# A nanobody against a colicin immunity domain

An aspartate on a target helix meets two neighbouring nanobody side chains, a threonine and an arginine. It belongs to an acid-rich surface of a colicin immunity domain-containing protein from Natrialbaceae. Nothing here is measured: structures and outcomes alike are computed predictions.

Target sequence: MTEQPVLSKYQEMIRGYLEGEISAPEFSLNYLQEFKGETMTMSDNTYDILQDLFRKADAYCEDPELREKTSDGIGEAELRKAAIDASNKLDRRLEEIE

Starting nanobody: QVQLVESGGGLVQAGGSLRLSCAASGYTSNIYAMGWFRQAPGKEREGVAAMKLFTGRPLYADSVKGRFTISRDKGKNTVYLQMDSLKPEDTATYYCAASSLTGRYGTESHWGQGTQVTVSS

The predicted pose of the binder on its target:
């Protein structure tokens, strides 16, 4: 059973965010909903990649008046970095399962 | 549209407790986060706590972590702020806020009228 469809789905979602098609608040919510509701089988490696991004999306705080007062939340710069990192790892994963 | 109604403010001695409530009504289906902000006279408004409604993940300002707890009723659009070990510096008007996604790629903030919390020494 190939995991290519699940990899492609998350790559497409991440690309939309990185290319400016959706905002950081919308990406974070859509990603949390999609991954939490995921039912497709995937490898442990793919799960770990997606779970790491889930943790960052869950920690993302869009509101500067709260973000500036907490050490537990992250801003868009860190979210964007996590999305880029996940995209690169998913690309490498796709190459491995050919 | 979206209406936010706070309650639970009042006067309390230092070391005491209060519980604030915020009920959301109207078009609430697009609300993805709710939280509490406060402002003392002559100071900038600051965030206190927020919750992502889908995951329930709380986030706290470092100054209140361990003393305040945000929670929600899952079957209702109501969030609470349990404030324990109150200090005089917690004295402020407390505002409930909610964030919603618009029908476009944007967000909108909604605010309550505020409730006064006064902590006496």
């Amino acid at each position: 059973m190939t995991e290519q469809p699940v990899l492609s789905k998350y790559q497409e979602m991440i690309r939309g965010y990185l290319e400016g098609e959706i905002s950081a608040p919308e990406f974070s919510l859509n990603y949390l909903q999609e991954f939490k509701g995921e039912t497709m089988t995937m490898s442990d490696n793919t799960y770990d990649i997606l779970q790491d991004l889930f943790r960052k999306a869950d920690a993302y705080c869009e509101d500067p008046e709260l973000r500036e007062k907490t050490s537990d939340g992250i801003g868009e710069a860190e979210l964007r970095k996590a999305a880029i990192d996940a995209s690169n790892k998913l690309d490498r994963r796709l190459e491995e399962i050919e | 549209q979206v209406q936010l109604v706070e309650s639970g403010g009042g006067l309390v001695q230092a070391g005491g407790s209060l519980r604030l409530s915020c009920a959301a009504s109207g078009y609430t289906s697009n609300i993805y986060a709710m939280g509490w902000f406060r402002q003392a006279p002559g100071k900038e408004r600051e965030g206190v706590a927020a919750m992502k409604l889908f995951t329930g993940r709380p986030l706290y300002a470092d100054s209140v972590k361990g003393r305040f707890t945000i929670s929600r009723d899952k079957g209702k659009n109501t969030v609470y702020l349990q404030m324990d070990s109150l200090k005089p510096e917690d004295t402020a008007t407390y505002y409930c806020a909610a964030s919603s996604l618009t029908g476009r790629y944007g967000t909108e903030s909604h605010w309550g009228q505020g409730t006064q919390v006064t902590v006496s020494s």

Numbering is sequential along each chain, with no antibody scheme. Each round applies substitutions to the reference, the best design so far, beginning with the starting nanobody.

## CDR2 and the helices around target Asp58

Is Y32K, K52Y, F54R and R57K a gain, a loss or a wash? A large predicted loss. In the reference, binder Lys52 hydrogen-bonds to the backbone of target Ala57 and Tyr60, while binder Phe54 rests against target Leu32, Gln33 and Lys36. An arginine near Lys36 may be repelled, but the variant has no reliable pose to confirm this.

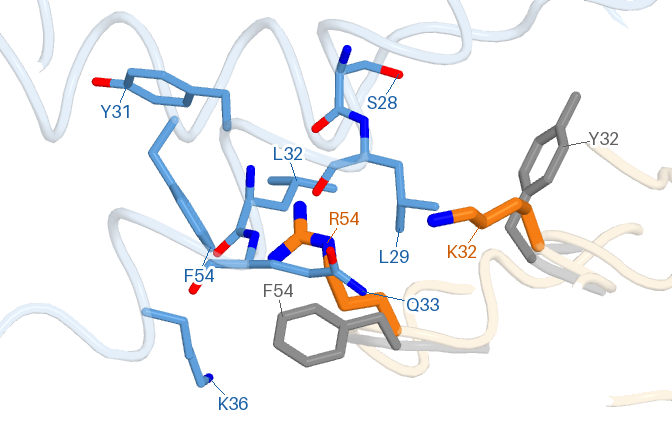
F54R and Y32K laid onto the reference pose near target Leu29, Leu32 and Lys36, with old side chains gray, new ones orange and target residues blue. Here and below, any dashes link polar atoms that lie close in one sampled model; the text counts only contacts that most of the models share.

Do T55I and S99R weaken or strengthen the association? They are predicted to weaken it greatly. Binder Thr55 touches target Leu32 and hydrogen-bonds to target Asp58, the aspartate introduced above. Isoleucine lacks the hydroxyl for that bond, a plausible cost, although the new pose is uncertain and S99R may contribute.

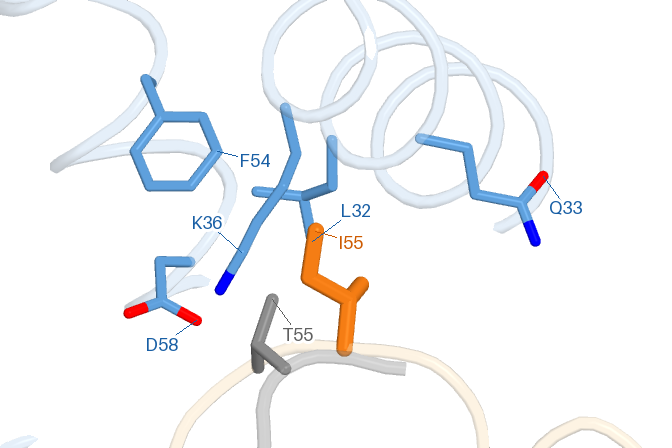
T55I beside target Leu32 and Asp58.

Is the Y32I, T55S, L59K and Y105I variant a weaker or stronger partner? Much weaker, by prediction. Binder Leu59 nestles among target Cys61, Leu66, Thr70, Asp72 and Gly73. Burying lysine's charge there could be costly, but with four changes and no dependable pose, the cause stays open.

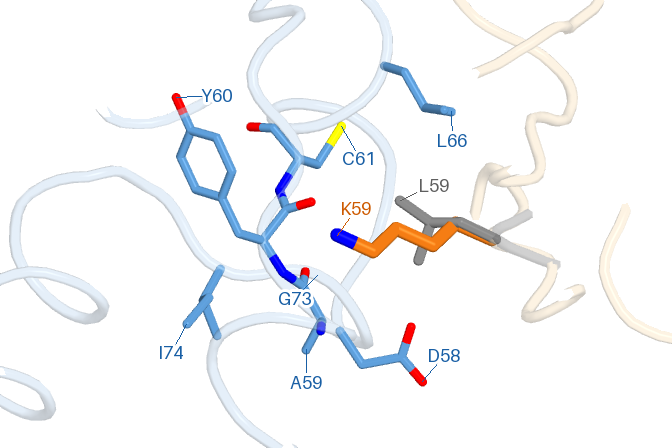
L59K laid onto the reference pose near target Cys61, Leu66 and Gly73.

Do Y32F, R57K, L59Q and Y105M make the nanobody bind better? No, predicted binding is far worse. Phenylalanine lacks the hydroxyl that suits binder Tyr32 to hydrogen-bonding with target Glu62, and glutamine makes position 59 polar. Either might matter, though the variant cannot be placed with confidence.

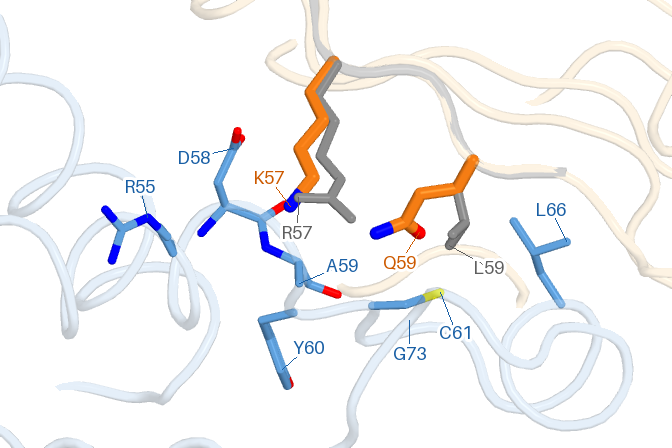
L59Q and R57K laid onto the reference pose near target Asp58, Ala59 and Cys61.

Should Y32R, T55E, Y105V and T107V be labelled gain, loss or neutral? A large computed loss. Binder Glu55 would put a negative charge beside target Asp58, where threonine offers a hydrogen bond. Repulsion is a reasonable guess, with no trustworthy structure to check it against.

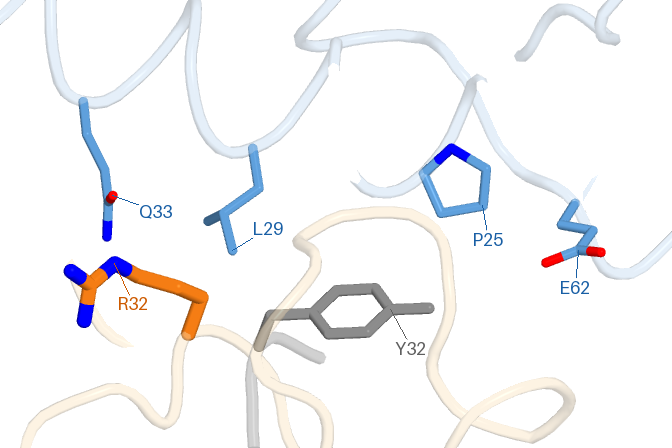
Y32R near target Pro25, Leu29 and Glu62.

Does binding get worse or better with T55P and R57S? Much worse, the prediction says. Binder Pro55 touches target Lys36 instead of Leu32 and Asp58, and binder Ser57 replaces arginine's salt bridge to Asp58 with hydrogen bonds. Binder Phe54 also loses target Lys36, and binder Leu59 loses target Leu66. Proline may reshape the loop at a cost that a few new contacts cannot repay.

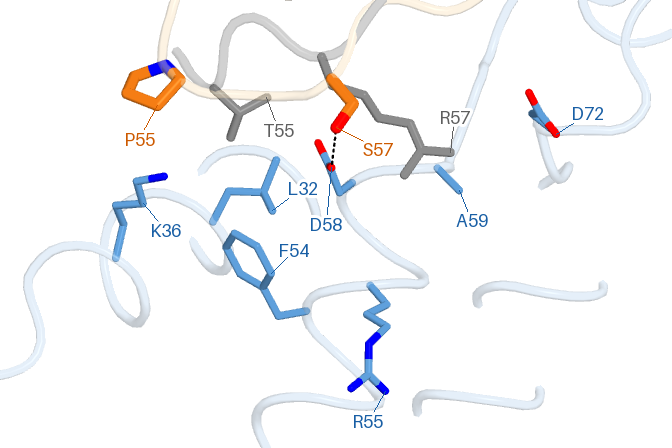
R57S and T55P near target Leu32, Lys36 and Asp58.

Gain, loss or wash for K52R, R57Y, L59G and Y105R? A heavy predicted loss, so the starting design remains the reference. Glycine removes the side chain of binder Leu59, and arginine may not fit where binder Lys52 reaches the target backbone. No clear pose emerges to test either idea.

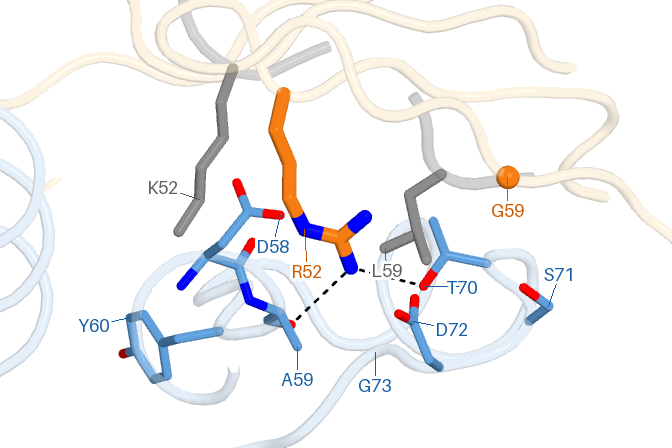
K52R and L59G near target Asp58, Tyr60 and Asp72.

## CDR3 and the acidic edges

Do S99Y and Y105L weaken or strengthen the association? They strengthen it in the model, and this variant becomes the reference. Binder Ser99 only grazes target Glu62, whereas the longer Tyr99 lies against target Asp63 and hydrogen-bonds to it. Binder Leu105 touches target Ile22 and Ser23 in place of Glu21 and Ile22, while binder Arg104 gains a hydrogen bond to the Glu21 backbone. Tyrosine's reach plausibly helps, but neither substitution is tested alone.

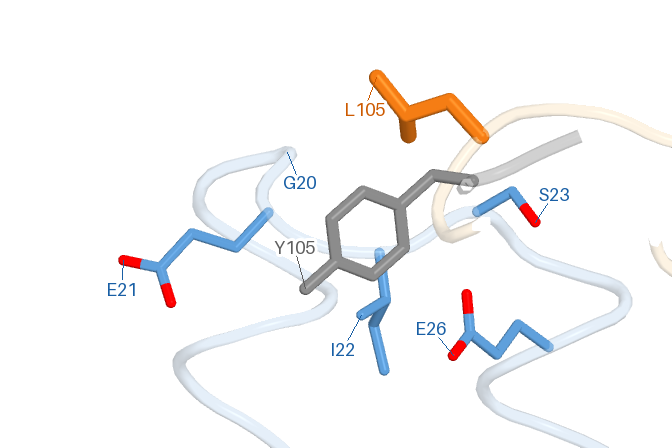
Y105L beside target Glu21, Ile22 and Ser23.

Is the K52R, L101W, G103H and L105F variant a weaker or stronger partner? Far weaker, it appears from the prediction. Binder Leu101 sits against target Pro25 and Glu26, and binder Gly103 just brushes Glu26. Every replacement is bulkier, so crowding is possible, though the pose is unresolved.

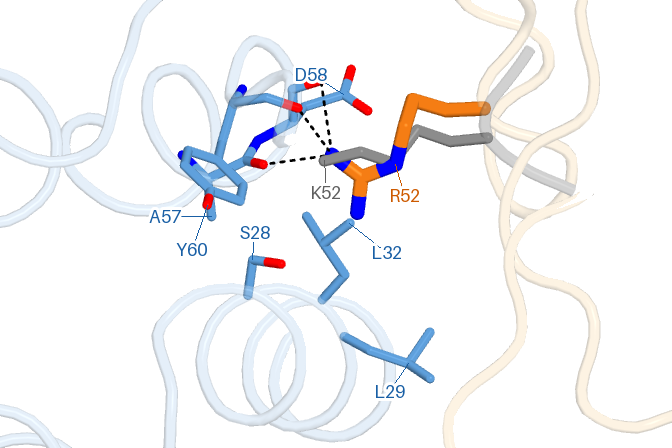
K52R near target Leu32, Ala57 and Tyr60.

Do T55R and L101I improve binding? No, it is expected to fall sharply. Arginine replaces the compact binder Thr55 between target Leu32 and Asp58, and no convincing pose results. An opposite charge may be no substitute for a snug fit, although the altered branching at binder position 101 could also hurt.

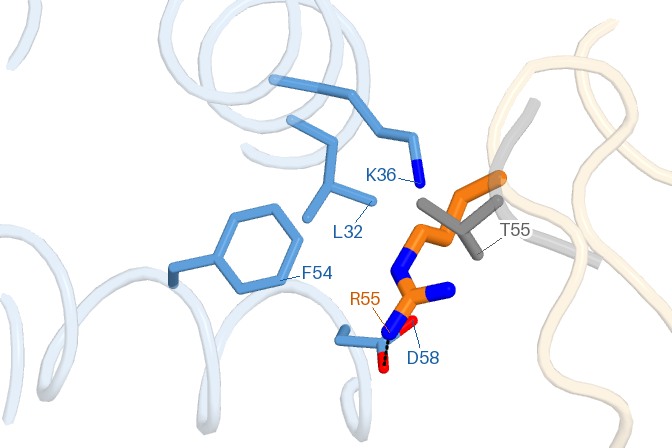
T55R near target Leu32, Lys36 and Asp58.

Which label fits T55S, Y99N, T102S and L105Y: gain, loss or neutral? A large predicted loss. Binder Ser55 keeps the hydrogen bond to target Asp58 but loses threonine's packing, and binder Asn99 does not reach target Asp63. The restored binder Tyr105 bonds to the backbone of target Gly20 and Glu21, while binder Arg104 loses its bond there. Position 102 makes no steady contact either way, so the losses at 55 and 99 are likelier suspects.

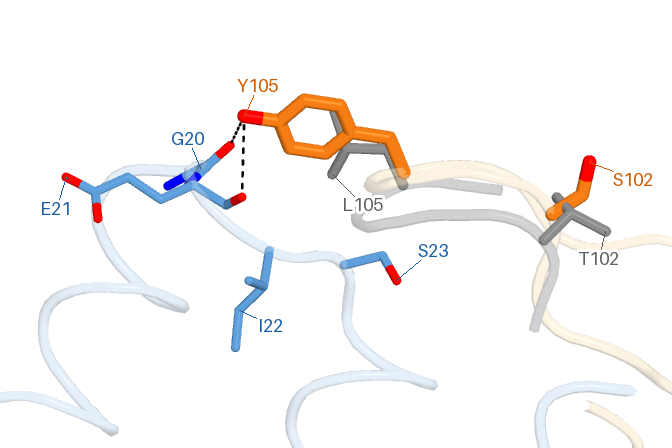
L105Y and T102S with target Gly20, Glu21 and Ile22.

Is binding worse or better with Y32D, A50G, R57L and G103V? Far worse, as modelled. Binder Tyr32 covers target Pro25 and Leu29 and bonds to target Glu62. Aspartate would shrink that cover and set acid beside acid, but without a settled pose this remains an inference.

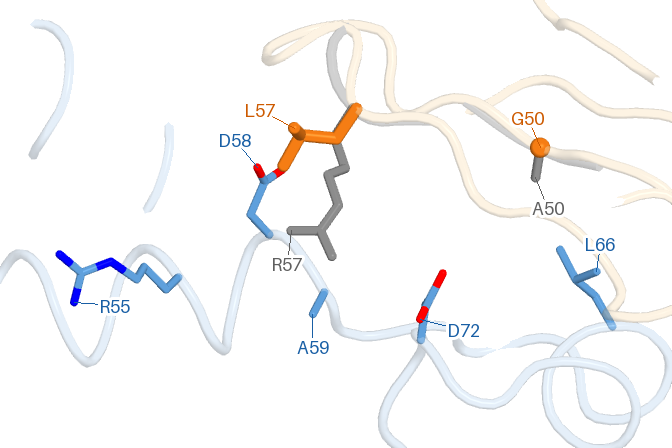
R57L and A50G laid onto the reference pose near target Asp58, Ala59 and Leu66.

## The face from target Leu32 to Glu65

A quick check on F54L and R57Y: gain, loss or wash? A predicted loss. Binder Leu54 still meets target Leu32, Gln33 and Lys36, and binder Tyr57 still meets target Asp58 and Ala59. Binder Tyr32 slips off target Pro25, but the contacts offer little explanation.

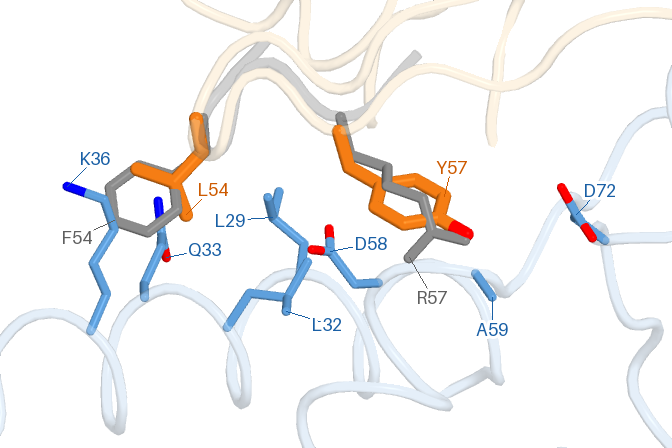
F54L and R57Y near target Leu32, Lys36 and Asp58.

Do Y32F, R57K, L59Q and Y99M weaken or strengthen the association? They greatly weaken the computed association and leave the pose in doubt. Binder Tyr32 and Tyr99 hydrogen-bond to target Glu62 and Asp63, and neither replacement has a hydroxyl. The polar binder Gln59 may add to the cost.

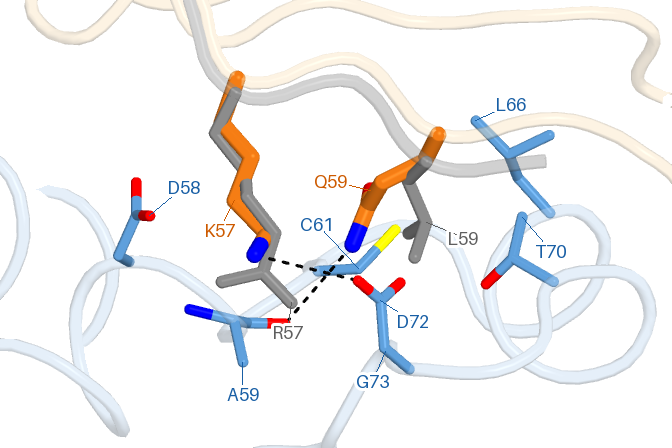
L59Q and R57K near target Asp58, Cys61 and Thr70.

Is the F54L, R57Y, S100A and S109K variant a weaker or stronger partner? Stronger, by prediction, and it becomes the reference. Binder Lys109 forms salt bridges with target Asp63 and Glu65, where serine has no steady contact. The gain comes despite a lost backbone bond between binder Gly47 and target Glu65. Because F54L and R57Y alone fare worse, the added pair makes the difference. Lys109 is the likelier cause, since binder Ala100 makes no lasting contact.

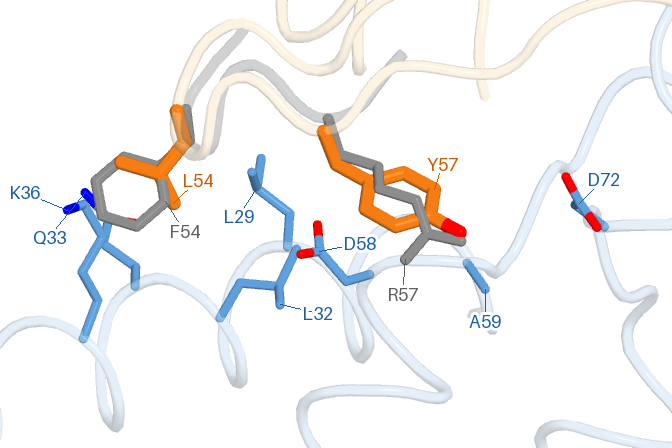
F54L and R57Y beside target Gln33, Asp58 and Ala59.

Do T55V and Y57F make for better binding? No, modelled binding is much worse. Both substitutions remove a hydroxyl. Binder Val55 loses target Asp58 and lies against target Leu32, Gln33 and Lys36, while binder Leu54 loses Leu32 and Lys36. Binder Phe57 trades its packing for a backbone hydrogen bond to Asp58. Threonine's hydroxyl may therefore help hold the loop in place.

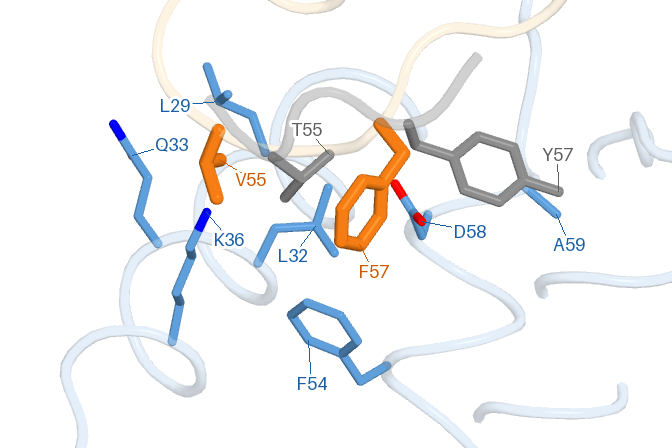
T55V and Y57F near target Leu32, Lys36 and Asp58.

## Around target Leu29 and Leu66

Are Y32T, A33E, P58T and T102V a gain, a loss or neutral? A predicted gain, and all four enter the reference. Binder Thr32 keeps target Leu29 but gives up the bond to target Glu62. Binder Glu33 only skims target Leu66, and binder positions 58 and 102 have no steady contact. Binder Phe37 and Ala50 take over from Leu59 against Leu66, and binder Lys52 gains target Leu32. The nanobody may sit differently, but the contacts single out no cause.

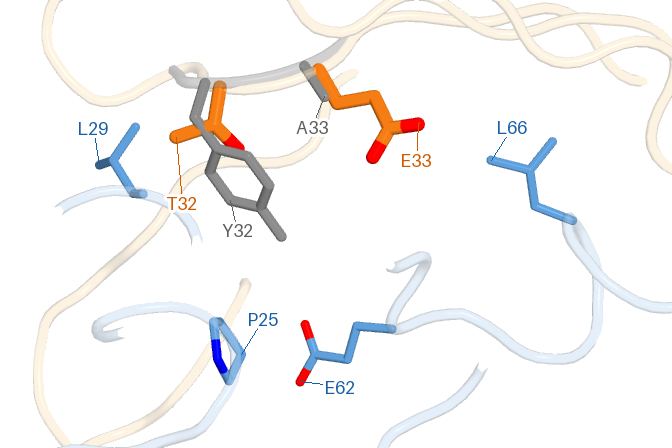
Y32T and A33E near target Leu29, Glu62 and Leu66.

Does binding get worse or better with T55S, L59I, Y99G and G103A? Far worse, according to the prediction. Glycine strips away the binder Tyr99 ring, which now touches target Asp63 and Leu66, and serine removes the methyl of binder Thr55. Lost packing is plausible, though no reliable pose shows it.

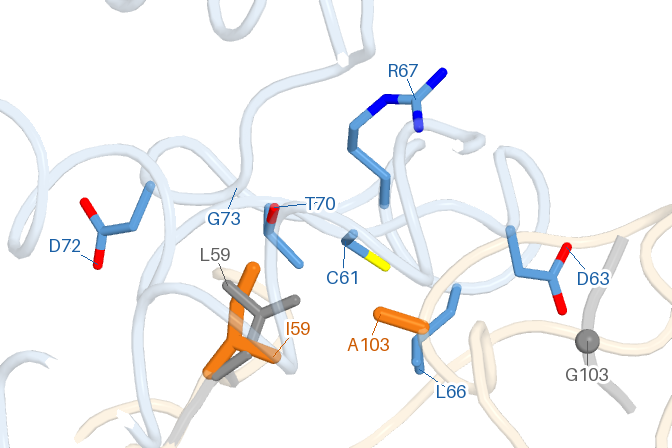
L59I and G103A laid onto the reference pose, with target Cys61, Thr70 and Asp72.

Gain, loss or wash with K52F, Y57H, L101I and R104Q? A large predicted loss. Binder Lys52 bonds to the backbone of target Asp58 and Tyr60, which a phenylalanine side chain cannot do. R104Q also removes a positive charge near target Glu21 and Glu26. Both could matter, but the variant's placement is uncertain.

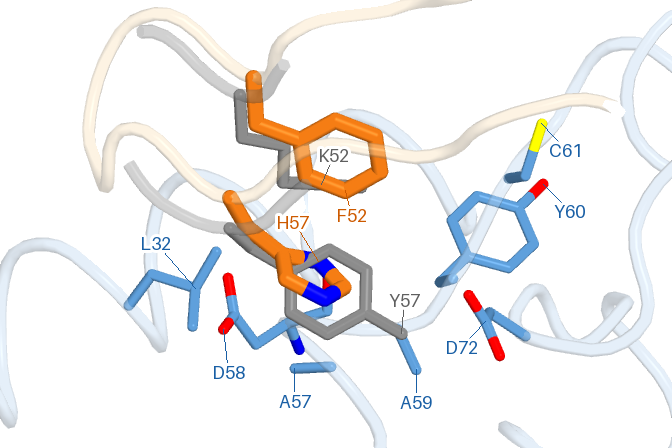
K52F and Y57H near target Leu32, Asp58 and Tyr60.

## The whole interface

The best design carries Y32T, A33E, F54L, R57Y, P58T, S99Y, S100A, T102V, Y105L and S109K. It is predicted to bind far better than the start, with a confidently modelled interface.

Final sequence: QVQLVESGGGLVQAGGSLRLSCAASGYTSNITEMGWFRQAPGKEREGVAAMKLLTGYTLYADSVKGRFTISRDKGKNTVYLQMDSLKPEDTATYYCAAYALVGRLGTEKHWGQGTQVTVSS

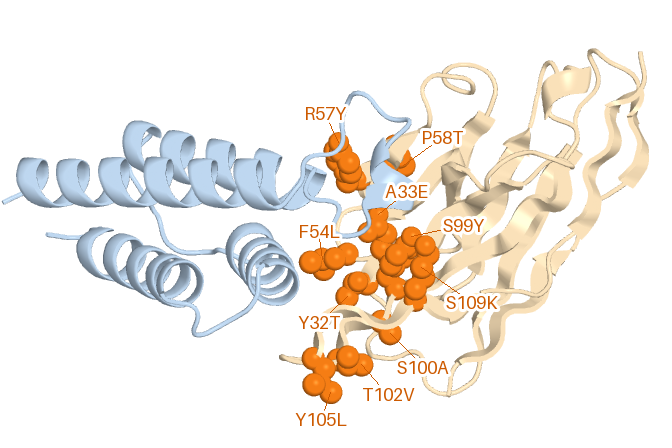
The final complex, with the target pale blue, the binder pale orange and side chains that differ from the start as orange spheres.

In CDR2, the predictions favor binder Lys52 reaching the target backbone, and binder Thr55 both packing against target Leu32 and bonding to target Asp58. They also favor binder Leu59 against target Cys61 and the loop from Thr70 to Gly73. Every variant altered at these positions fares far worse, though always alongside other substitutions. Leucine at 54 and tyrosine at 57 are accommodated, without evidence that they help.

In CDR3, the predictions favor binder Tyr99 against target Asp63 and Leu66, and binder Leu101 against target Pro25, Glu26 and Leu29. Basic side chains appear to suit the acidic edges: binder Lys109 pairs with target Asp63 and Glu65, and binder Arg104 bonds to the backbone of target Glu21. The unchanged framework adds salt bridges from binder Arg45 and Lys65 to target Glu65 and Asp72, respectively.

The predictions argue against bulkier residues at binder position 52, sacrificing either the hydroxyl or the methyl at 55, polar or tiny residues at 59, and giving up the tyrosine at 99. Even on this acidic target, added positive charge seems useful only where it fits and can reach a partner.